Nanobody substitutions against a DUF2958 domain-containing protein

The site on this DUF2958 domain-containing protein from Verrucomicrobiaceae mixes hydrophobic side chains with acidic ones and exposed backbone. A binder must cover the oily surface without stranding the polar groups beside it.

Target: MPLIPEHLRRELVLNYRITDVAPHAEVATPDHRPEVRLFTPNANAVWLLTELNPDTNVAFGLGDLGVGSPELGYIDLDELEALAAVEGFEIEVDLEFDTMRRLSEWAERARVAGRIEDW

Starting nanobody: QVQLVESGGGLVQPGGSLRLSCAASGFTLSDYWMSWVRQAPGEGFEWVSSINQGGITFDGDSAKGRFTTSRDDAKNTLYLQMSNLQPEDTGVYYCATLGISRSSEEKSSWGQGTQVTVSS

In silico complex, binder last:
Amino acid sequence: MPLIPEHLRRELVLNYRITDVAPHAEVATPDHRPEVRLFTPNANAVWLLTELNPDTNVAFGLGDLGVGSPELGYIDLDELEALAAVEGFEIEVDLEFDTMRRLSEWAERARVAGRIEDW
Amino acid sequence: QVQLVESGGGLVQPGGSLRLSCAASGFTLSDYWMSWVRQAPGEGFEWVSSINQGGITFDGDSAKGRFTTSRDDAKNTLYLQMSNLQPEDTGVYYCATLGISRSSEEKSSWGQGTQVTVSS
Repeated sequence: MPLIPEHLRRELVLNYRITDVAPHAEVATPDHRPEVRLFTPNANAVWLLTELNPDTNVAFGLGDLGVGSPELGYIDLDELEALAAVEGFEIEVDLEFDTMRRLSEWAERARVAGRIEDW
Repeated sequence: QVQLVESGGGLVQPGGSLRLSCAASGFTLSDYWMSWVRQAPGEGFEWVSSINQGGITFDGDSAKGRFTTSRDDAKNTLYLQMSNLQPEDTGVYYCATLGISRSSEEKSSWGQGTQVTVSS
């Protein structure tokens, strides 16, 4: 059972494709808007995702694991989806999430606050 | 290469105790939120407990009051101390990571697990 709805997954993959081509076109790495917010209702973890490599199922974004150290990086969606399928372990997609902000803006705000805050 | 190796399972009588270990190699355990998950024969996976990088634990209903999750980051090892074991605790126990990697090519998988059997 996929954690991320197909229409949101397609947005992440599109962003990945744009980023993947940037070095060959000699352009700067894009600063995408996060398209997906995932969270754990019980454990204060939040992920804001911008990209997904469809061949490896590895996403990129801003993660906050509830320990005061939000960070940009890669998230293995195979592992996250495996945990989401475990009875009692809950990870949810925020279907209301929509933002005008770029990932870098989210990351800087989170760095200052020590957590991903609603903006 | 990321690897997790679970150990410490065995056969115990009801009411008994076991301590499971999960040894990590190829990465630094202290950077990850860790979970214990189990699977009874013929059933799906069930969350047992998690522990964050700061040592705060989150327990599933089956673990509350009986199991204690801990981490020893110096030994790169996660532990599950189980007490008052009952037949319904029988299954294969796995550890799993959750974290943010600096490498787009870093992937992990659960290990082979360690068998716990609670039987008279």

Every structure and change in binding here is computed, not measured. Numbering is sequential along each chain and follows no antibody scheme. Initially, the binder's CDR3 lies along the target strand carrying Tyr74, CDR2 meets target Leu65 and Val67, and the framework covers the target loop around Val86. Each round modifies the parent, the best design so far.

1. L98V/S101W/S104R alters CDR3, where Leu98 rests on target Trp47, Leu80 and Leu83, Ser101 pairs backbones with target Tyr74, and Ser104 touches that tyrosine. Modeling suggests that the binder loses much of its affinity. No reliable bound arrangement emerges, so the damage cannot be traced to any one substitution.

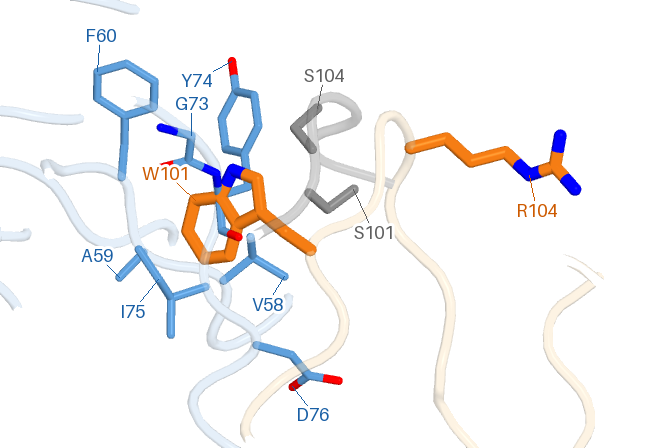
S101W and S104R overlaid on the parent's pose near target Val58, Tyr74 and Asp76, with old side chains gray, new ones orange and target residues blue. Dashes in these pictures mark polar contacts in a single prediction; the description keeps to bonds found in a majority of the models.

2. In S104E/S108N/S109D, Ser104 starts against target Tyr74, the Ser108 backbone hydrogen-bonds to target Asp76, and Ser109 grazes target Glu79. With these substitutions, the predicted interaction is undermined. Glu104 hydrogen-bonds to target Asn53 and touches target Val58 and Tyr74, but Asn108 loses the backbone bond and Asp109 finds no lasting partner. That lost bond, or added negative charge near an acidic surface, may be responsible.

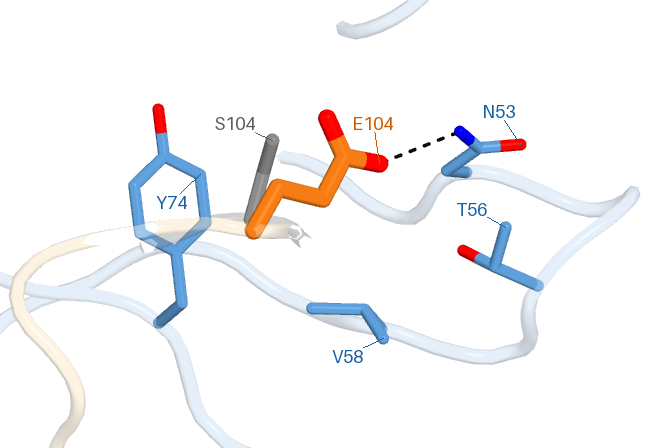
S104E beside target Asn53, Thr56, Val58 and Tyr74.

3. L98Y/G99N enlarges Leu98, seated on target Trp47, Leu80 and Leu83, and Gly99, which skims target Leu65, Tyr74 and Ile75. The computed binding outcome, relative to the parent, is a large loss. Tyr98 keeps leucine's partners, adds target Leu65 and hydrogen-bonds to target Trp47, while Asn99 only brushes Leu65. However, binder Ile100 leaves target Glu71 and binder Lys107 loses its bond to target Thr56, suggesting that the bulk unseats CDR3.

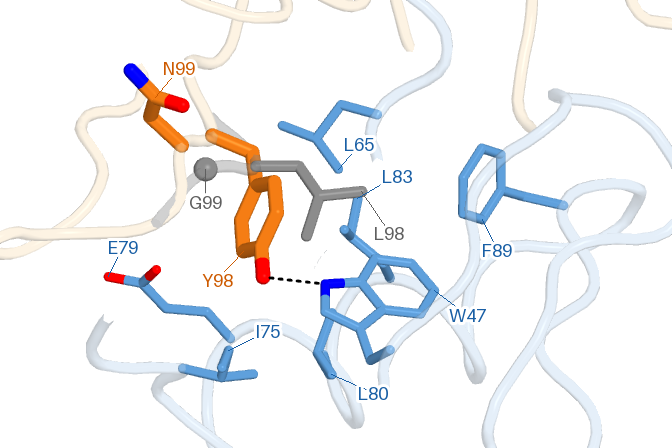
L98Y and G99N among target Trp47, Leu65, Leu80 and Leu83.

4. S50Q/S104V replaces CDR2 Ser50, marginally in contact with target Phe89, and CDR3 Ser104, against target Tyr74. I'd call the pair a heavy loser for predicted binding. The nanobody cannot be placed with confidence, leaving no contacts to explain why.

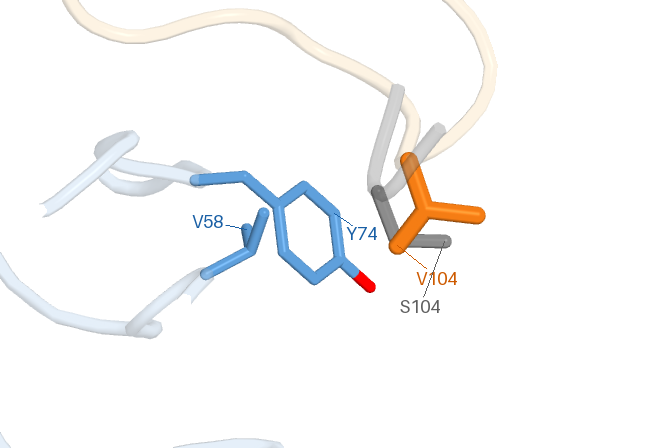
S104V near target Val58 and Tyr74.

5. G54I adds a side chain to CDR2 Gly54, which scarcely reaches target Val67. Modeling suggests that the binder gains affinity. Ile54 now sits against Val67, probably burying hydrophobic surface that glycine leaves open. This design becomes the parent.

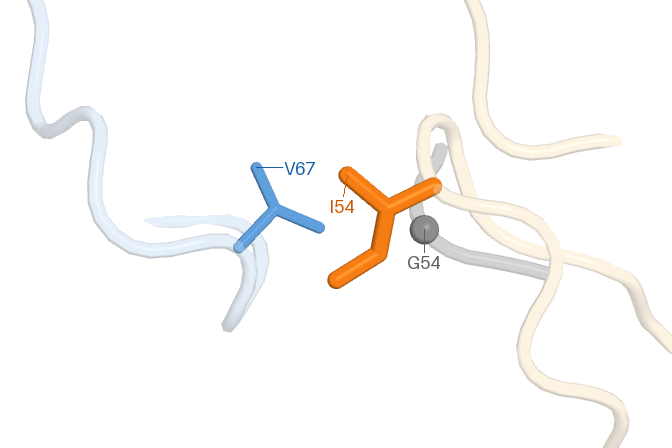
G54I beside target Val67.

6. Q53L/S101R/S104P changes Gln53, against target Leu65 and Val67, along with Ser101 and Ser104, both at target Tyr74. Due to these substitutions, the modeled interaction is reinforced. Leu53 meets the same hydrophobic pair, and Pro104 rests on Tyr74. Arg101 keeps the backbone bond, leans on Tyr74 and forms a salt bridge with target Glu79. Better hydrophobic matching, complementary charge and a stiffer loop could each contribute, and all three substitutions carry forward.

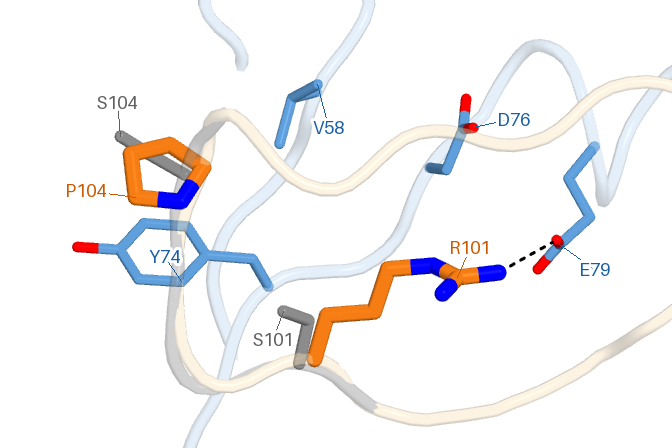
S101R and S104P with target Val58, Tyr74, Asp76 and Glu79.

7. I100N/S103G replaces Ile100, which covers target Gly63, Leu65, Glu71 and Gly73, and Ser103, which grazes target Tyr74. Against the new parent, the predicted outcome is a large loss. Asn100 hydrogen-bonds to the backbones of Gly63 and Glu71, and Gly103 remains peripheral. The polar bonds may not repay the lost hydrophobic burial, though glycine could also loosen the loop.

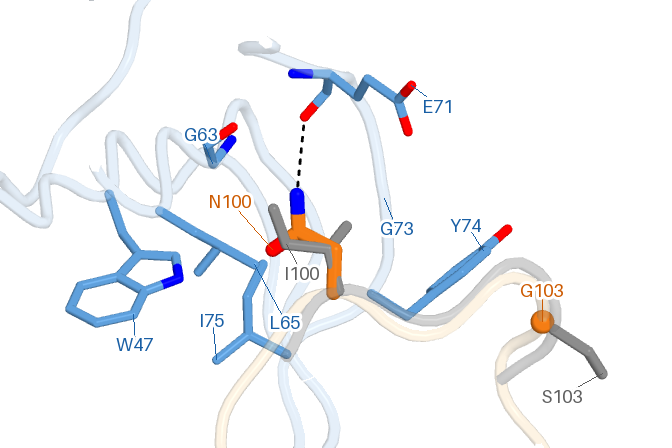
I100N and S103G near target Gly63, Leu65, Glu71 and Tyr74.

8. E105D shortens CDR3 Glu105, which has no persistent target partner. I'd call it about neutral for predicted binding. Asp105 is equally unengaged, although the binder's Gly99 backbone gains a hydrogen bond to target Glu79. Keeping the same charge away from the interface plausibly changes little, and the parent stays.

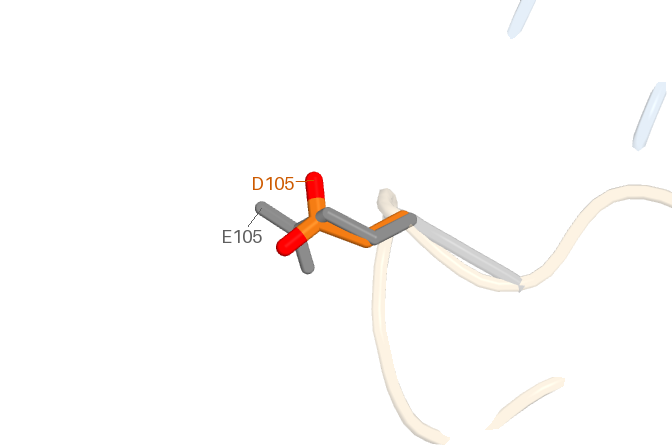
E105D, with no target residue close enough to draw.

9. I100M/K107P changes Ile100, over target Gly63, Leu65, Glu71 and Gly73, and CDR3 Lys107. That lysine touches target Val58, bonds to the target's Thr56 backbone and forms salt bridges with target Asp76 and Asp78. Modeling suggests a steep drop in affinity. Met100 keeps the glycines but trades its other partners for target Ile75, while Pro107 holds none of lysine's contacts. Losing the charge pairing is a likely cost, although the substitutions are not separated.

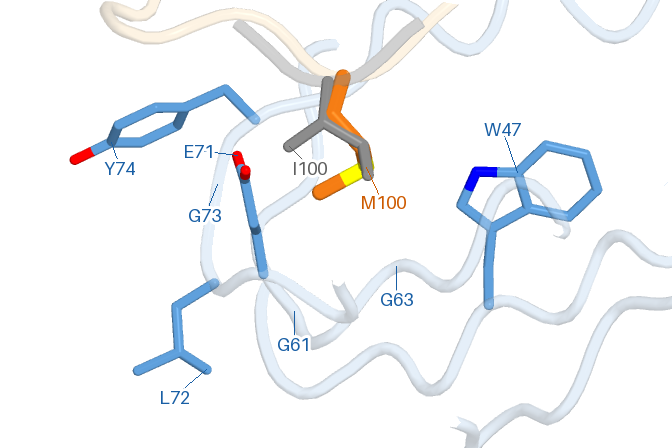
I100M among target Trp47, Gly63, Glu71 and Gly73.

10. S103V puts a branched side chain at Ser103, in glancing contact with target Tyr74. Due to this substitution, the predicted interaction is severely undermined. Val103 still only skims Tyr74, while binder Leu98 loses target Phe89 and binder Trp33 picks up target Thr40 and Ala45. These contacts do not explain so large an effect; valine may disfavor the loop's bound shape.

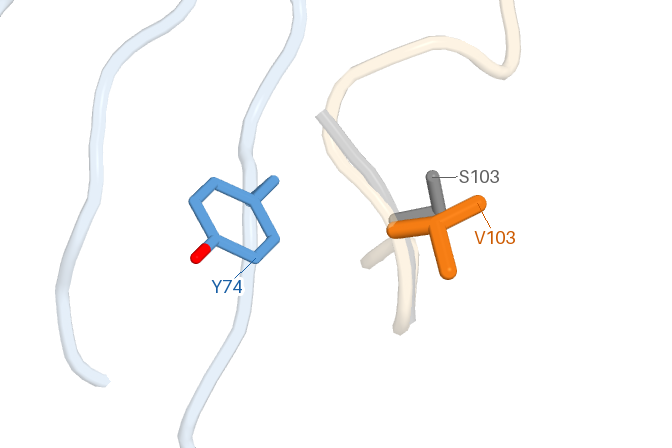
S103V beside target Tyr74.

11. E105D/E106G alters adjacent CDR3 glutamates, neither in steady contact with the target. The computed binding outcome, relative to the parent, is a gain. Neither new residue engages the target, but binder Trp33 adds target Ala45, and the Gly99 bond of round 8 returns. Since E105D alone is neutral, E106G appears to make the difference, perhaps by removing a repulsive charge or letting the loop relax. Both enter the parent.

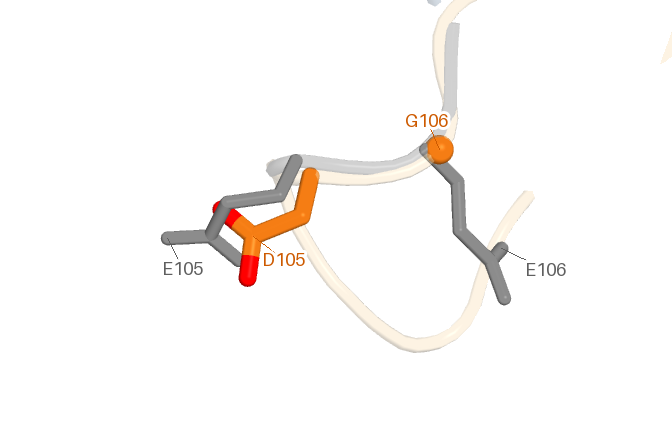
E105D and E106G, with no target residue within drawing range.

12. L53P/I54D/K107P replaces Leu53 and Ile54, which together cover target Leu65 and Val67, and Lys107, partner of target Asp76 and Asp78. I'd call this a heavy loser for predicted binding. All three positions disengage, the nanobody shifts, and its framework Val37 and Phe45 leave target Val86. Removing hydrophobic and ionic anchors together probably destabilizes the original placement.

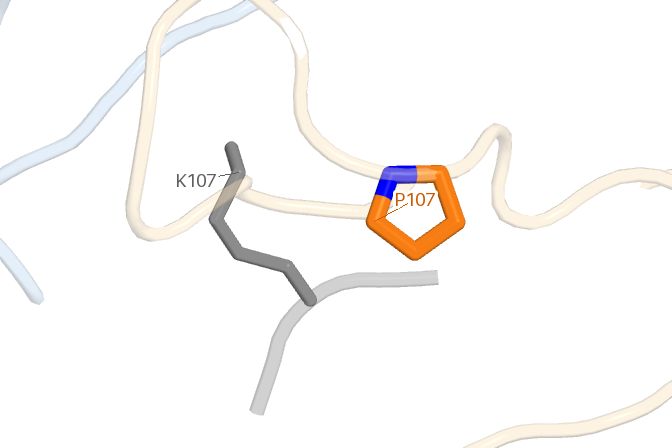
K107P, with the parent overlaid on the new pose and no target residue close enough to draw.

13. I100R introduces a charge at Ile100, which lies over target Gly63, Leu65, Glu71 and Gly73. Modeling suggests that the binder loses affinity sharply. No trustworthy complex results. Arginine is presumably too long and polar for this spot, despite the target's overall acidity.

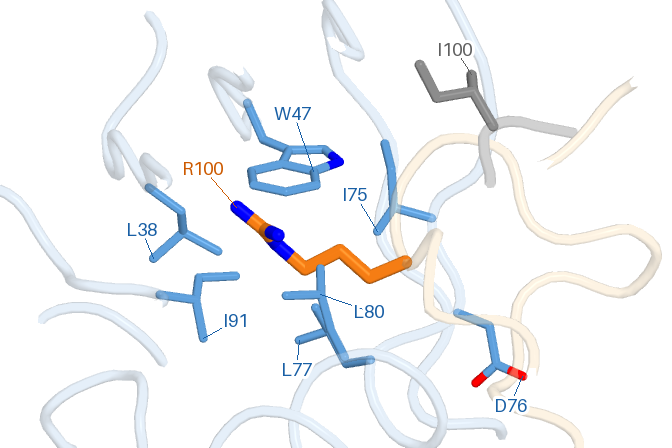
I100R overlaid on the parent's pose, near target Trp47, Ile75, Leu77 and Leu80.

14. N52T changes CDR2 Asn52, which rests against target Val67. Due to this substitution, the modeled interaction is greatly weakened. Thr52 hardly reaches Val67, binder Gly99 loses its bond to target Glu79, and binder Ile100 slips off target Leu65 and Glu71. Asn52 may therefore help position CDR3 as well as its own loop.

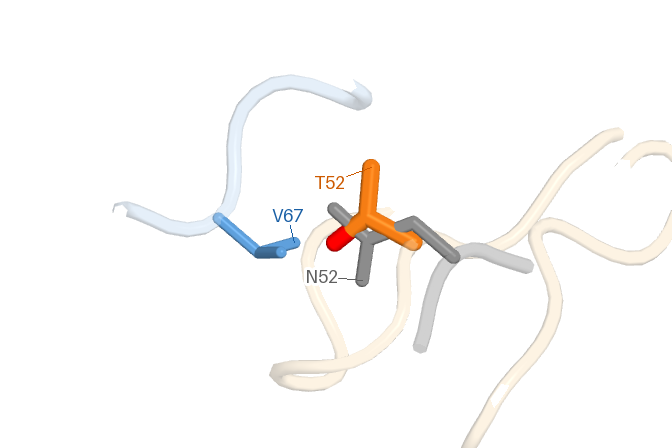
N52T beside target Val67.

15. T97H/I100K/R101V replaces Thr97, hydrogen-bonded to target Glu79; Ile100, over target Gly63 and Gly73; and Arg101, paired with Glu79 and the target's Tyr74 backbone. Compared with the parent, the predicted outcome is a large loss. There is no dependable structure to inspect. Lys100 may share the difficulty of Arg100, but removing the partners of Glu79 could matter too.

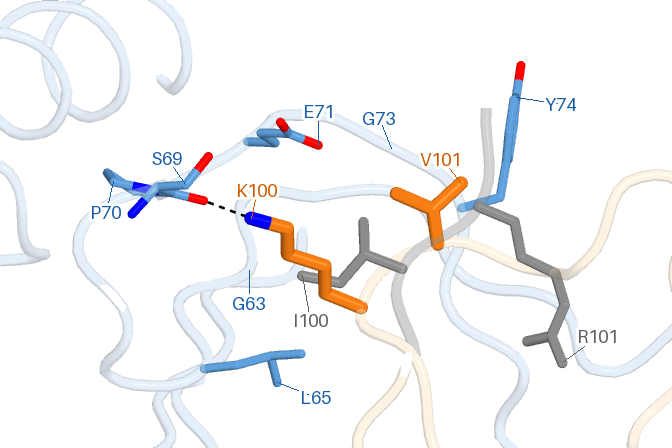
I100K and R101V near target Gly63, Leu65, Glu71 and Tyr74.

16. S35D/T97L/P104L changes CDR1 Ser35, which brushes target Leu83 and Phe89, Thr97, bonded to target Glu79, and Pro104, on target Tyr74. I'd call the set a major loser for computed binding. The nanobody repositions: Asp35 grazes Phe89, Leu97 disengages, and Leu104 takes the patch formerly under binder Ile100. Binder Glu46 also approaches target Glu87. That repulsion and the displaced loop probably outweigh the new packing.

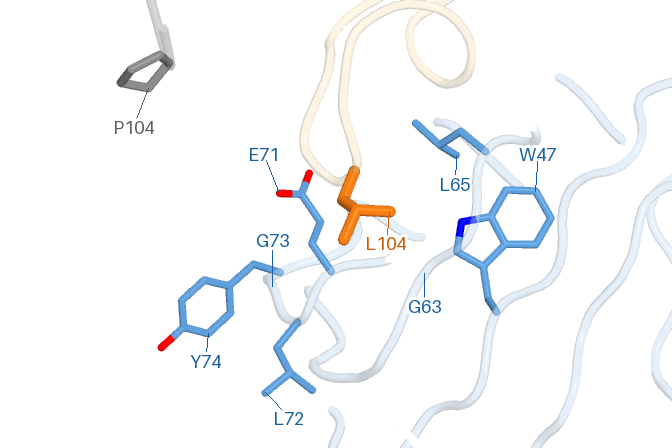
P104L near target Gly63, Leu65, Glu71 and Gly73, with the parent overlaid on the new pose.

17. P104E exchanges Pro104, against target Tyr74, for an acid. Modeling suggests that the binder loses affinity. As in round 2, Glu104 hydrogen-bonds to target Asn53 and touches target Val58 and Tyr74. The extra contacts apparently fail to offset the added negative charge or the loss of proline's rigidity.

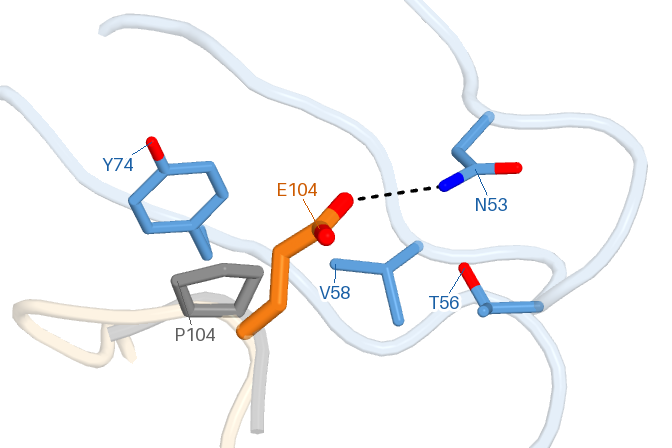
P104E with target Asn53, Thr56, Val58 and Tyr74.

18. L98V/R101W/P104R replaces Leu98, on target Trp47, Leu80 and Leu83, Arg101, at target Tyr74 and Glu79, and Pro104, also on Tyr74. With these substitutions, the predicted interaction is badly undermined. As with the same residues in round 1, no credible binding mode appears. An underfilled hydrophobic patch or crowding by tryptophan is plausible, but neither is isolated.

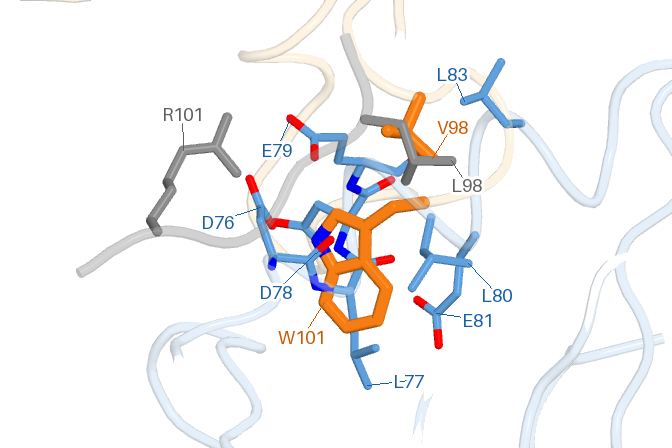
R101W and L98V overlaid on the parent's pose, near target Asp76, Glu79, Leu80 and Leu83.

The best design comes from round 11 and carries Q53L/G54I/S101R/S104P/E105D/E106G. It is predicted to bind far better than the starting nanobody, with a confidently modeled interface.

Final nanobody: QVQLVESGGGLVQPGGSLRLSCAASGFTLSDYWMSWVRQAPGEGFEWVSSINLIGITFDGDSAKGRFTTSRDDAKNTLYLQMSNLQPEDTGVYYCATLGIRRSPDGKSSWGQGTQVTVSS

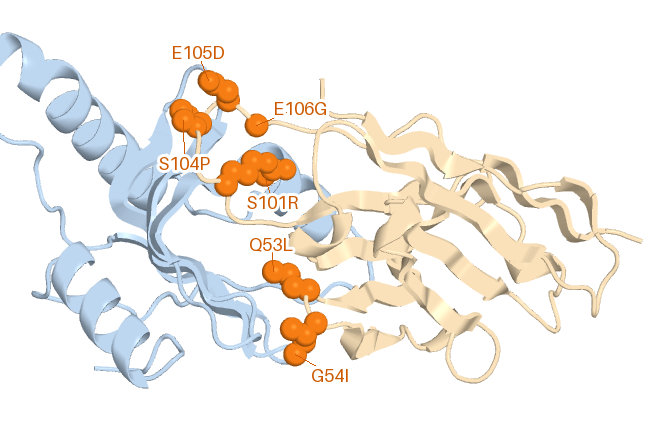
The final complex, with the target pale blue, the binder pale orange and side chains that differ from the start as orange spheres.

The predictions favor a CDR3 with aliphatic anchors: Leu98 on target Trp47, Leu80 and Leu83, and Ile100 over target Gly63, Leu65 and Gly73. Around them, binder Arg101 pairs with the target's Tyr74 backbone and Glu79, binder Lys107 meets target Asp76 and Asp78, and binder Pro104 rests on Tyr74. In CDR2, they favor keeping Asn52 and placing hydrophobic residues at 53 and 54 against target Val67. Binder Trp33 covers target Ala43, Ala45 and Phe89, while framework Val37, Phe45, Trp47 and Trp110 hold the target's Val86 region, though no substitution tests these.

The predictions disfavor arginine at binder position 100, threonine at 52, valine at 103 and glutamate at 104. Combined substitutions also argue, less directly, against resizing Leu98 or removing Lys107. Shedding the unpaired acid at 106 appears helpful, whereas an extra hydrogen bond is no guarantee of better predicted binding.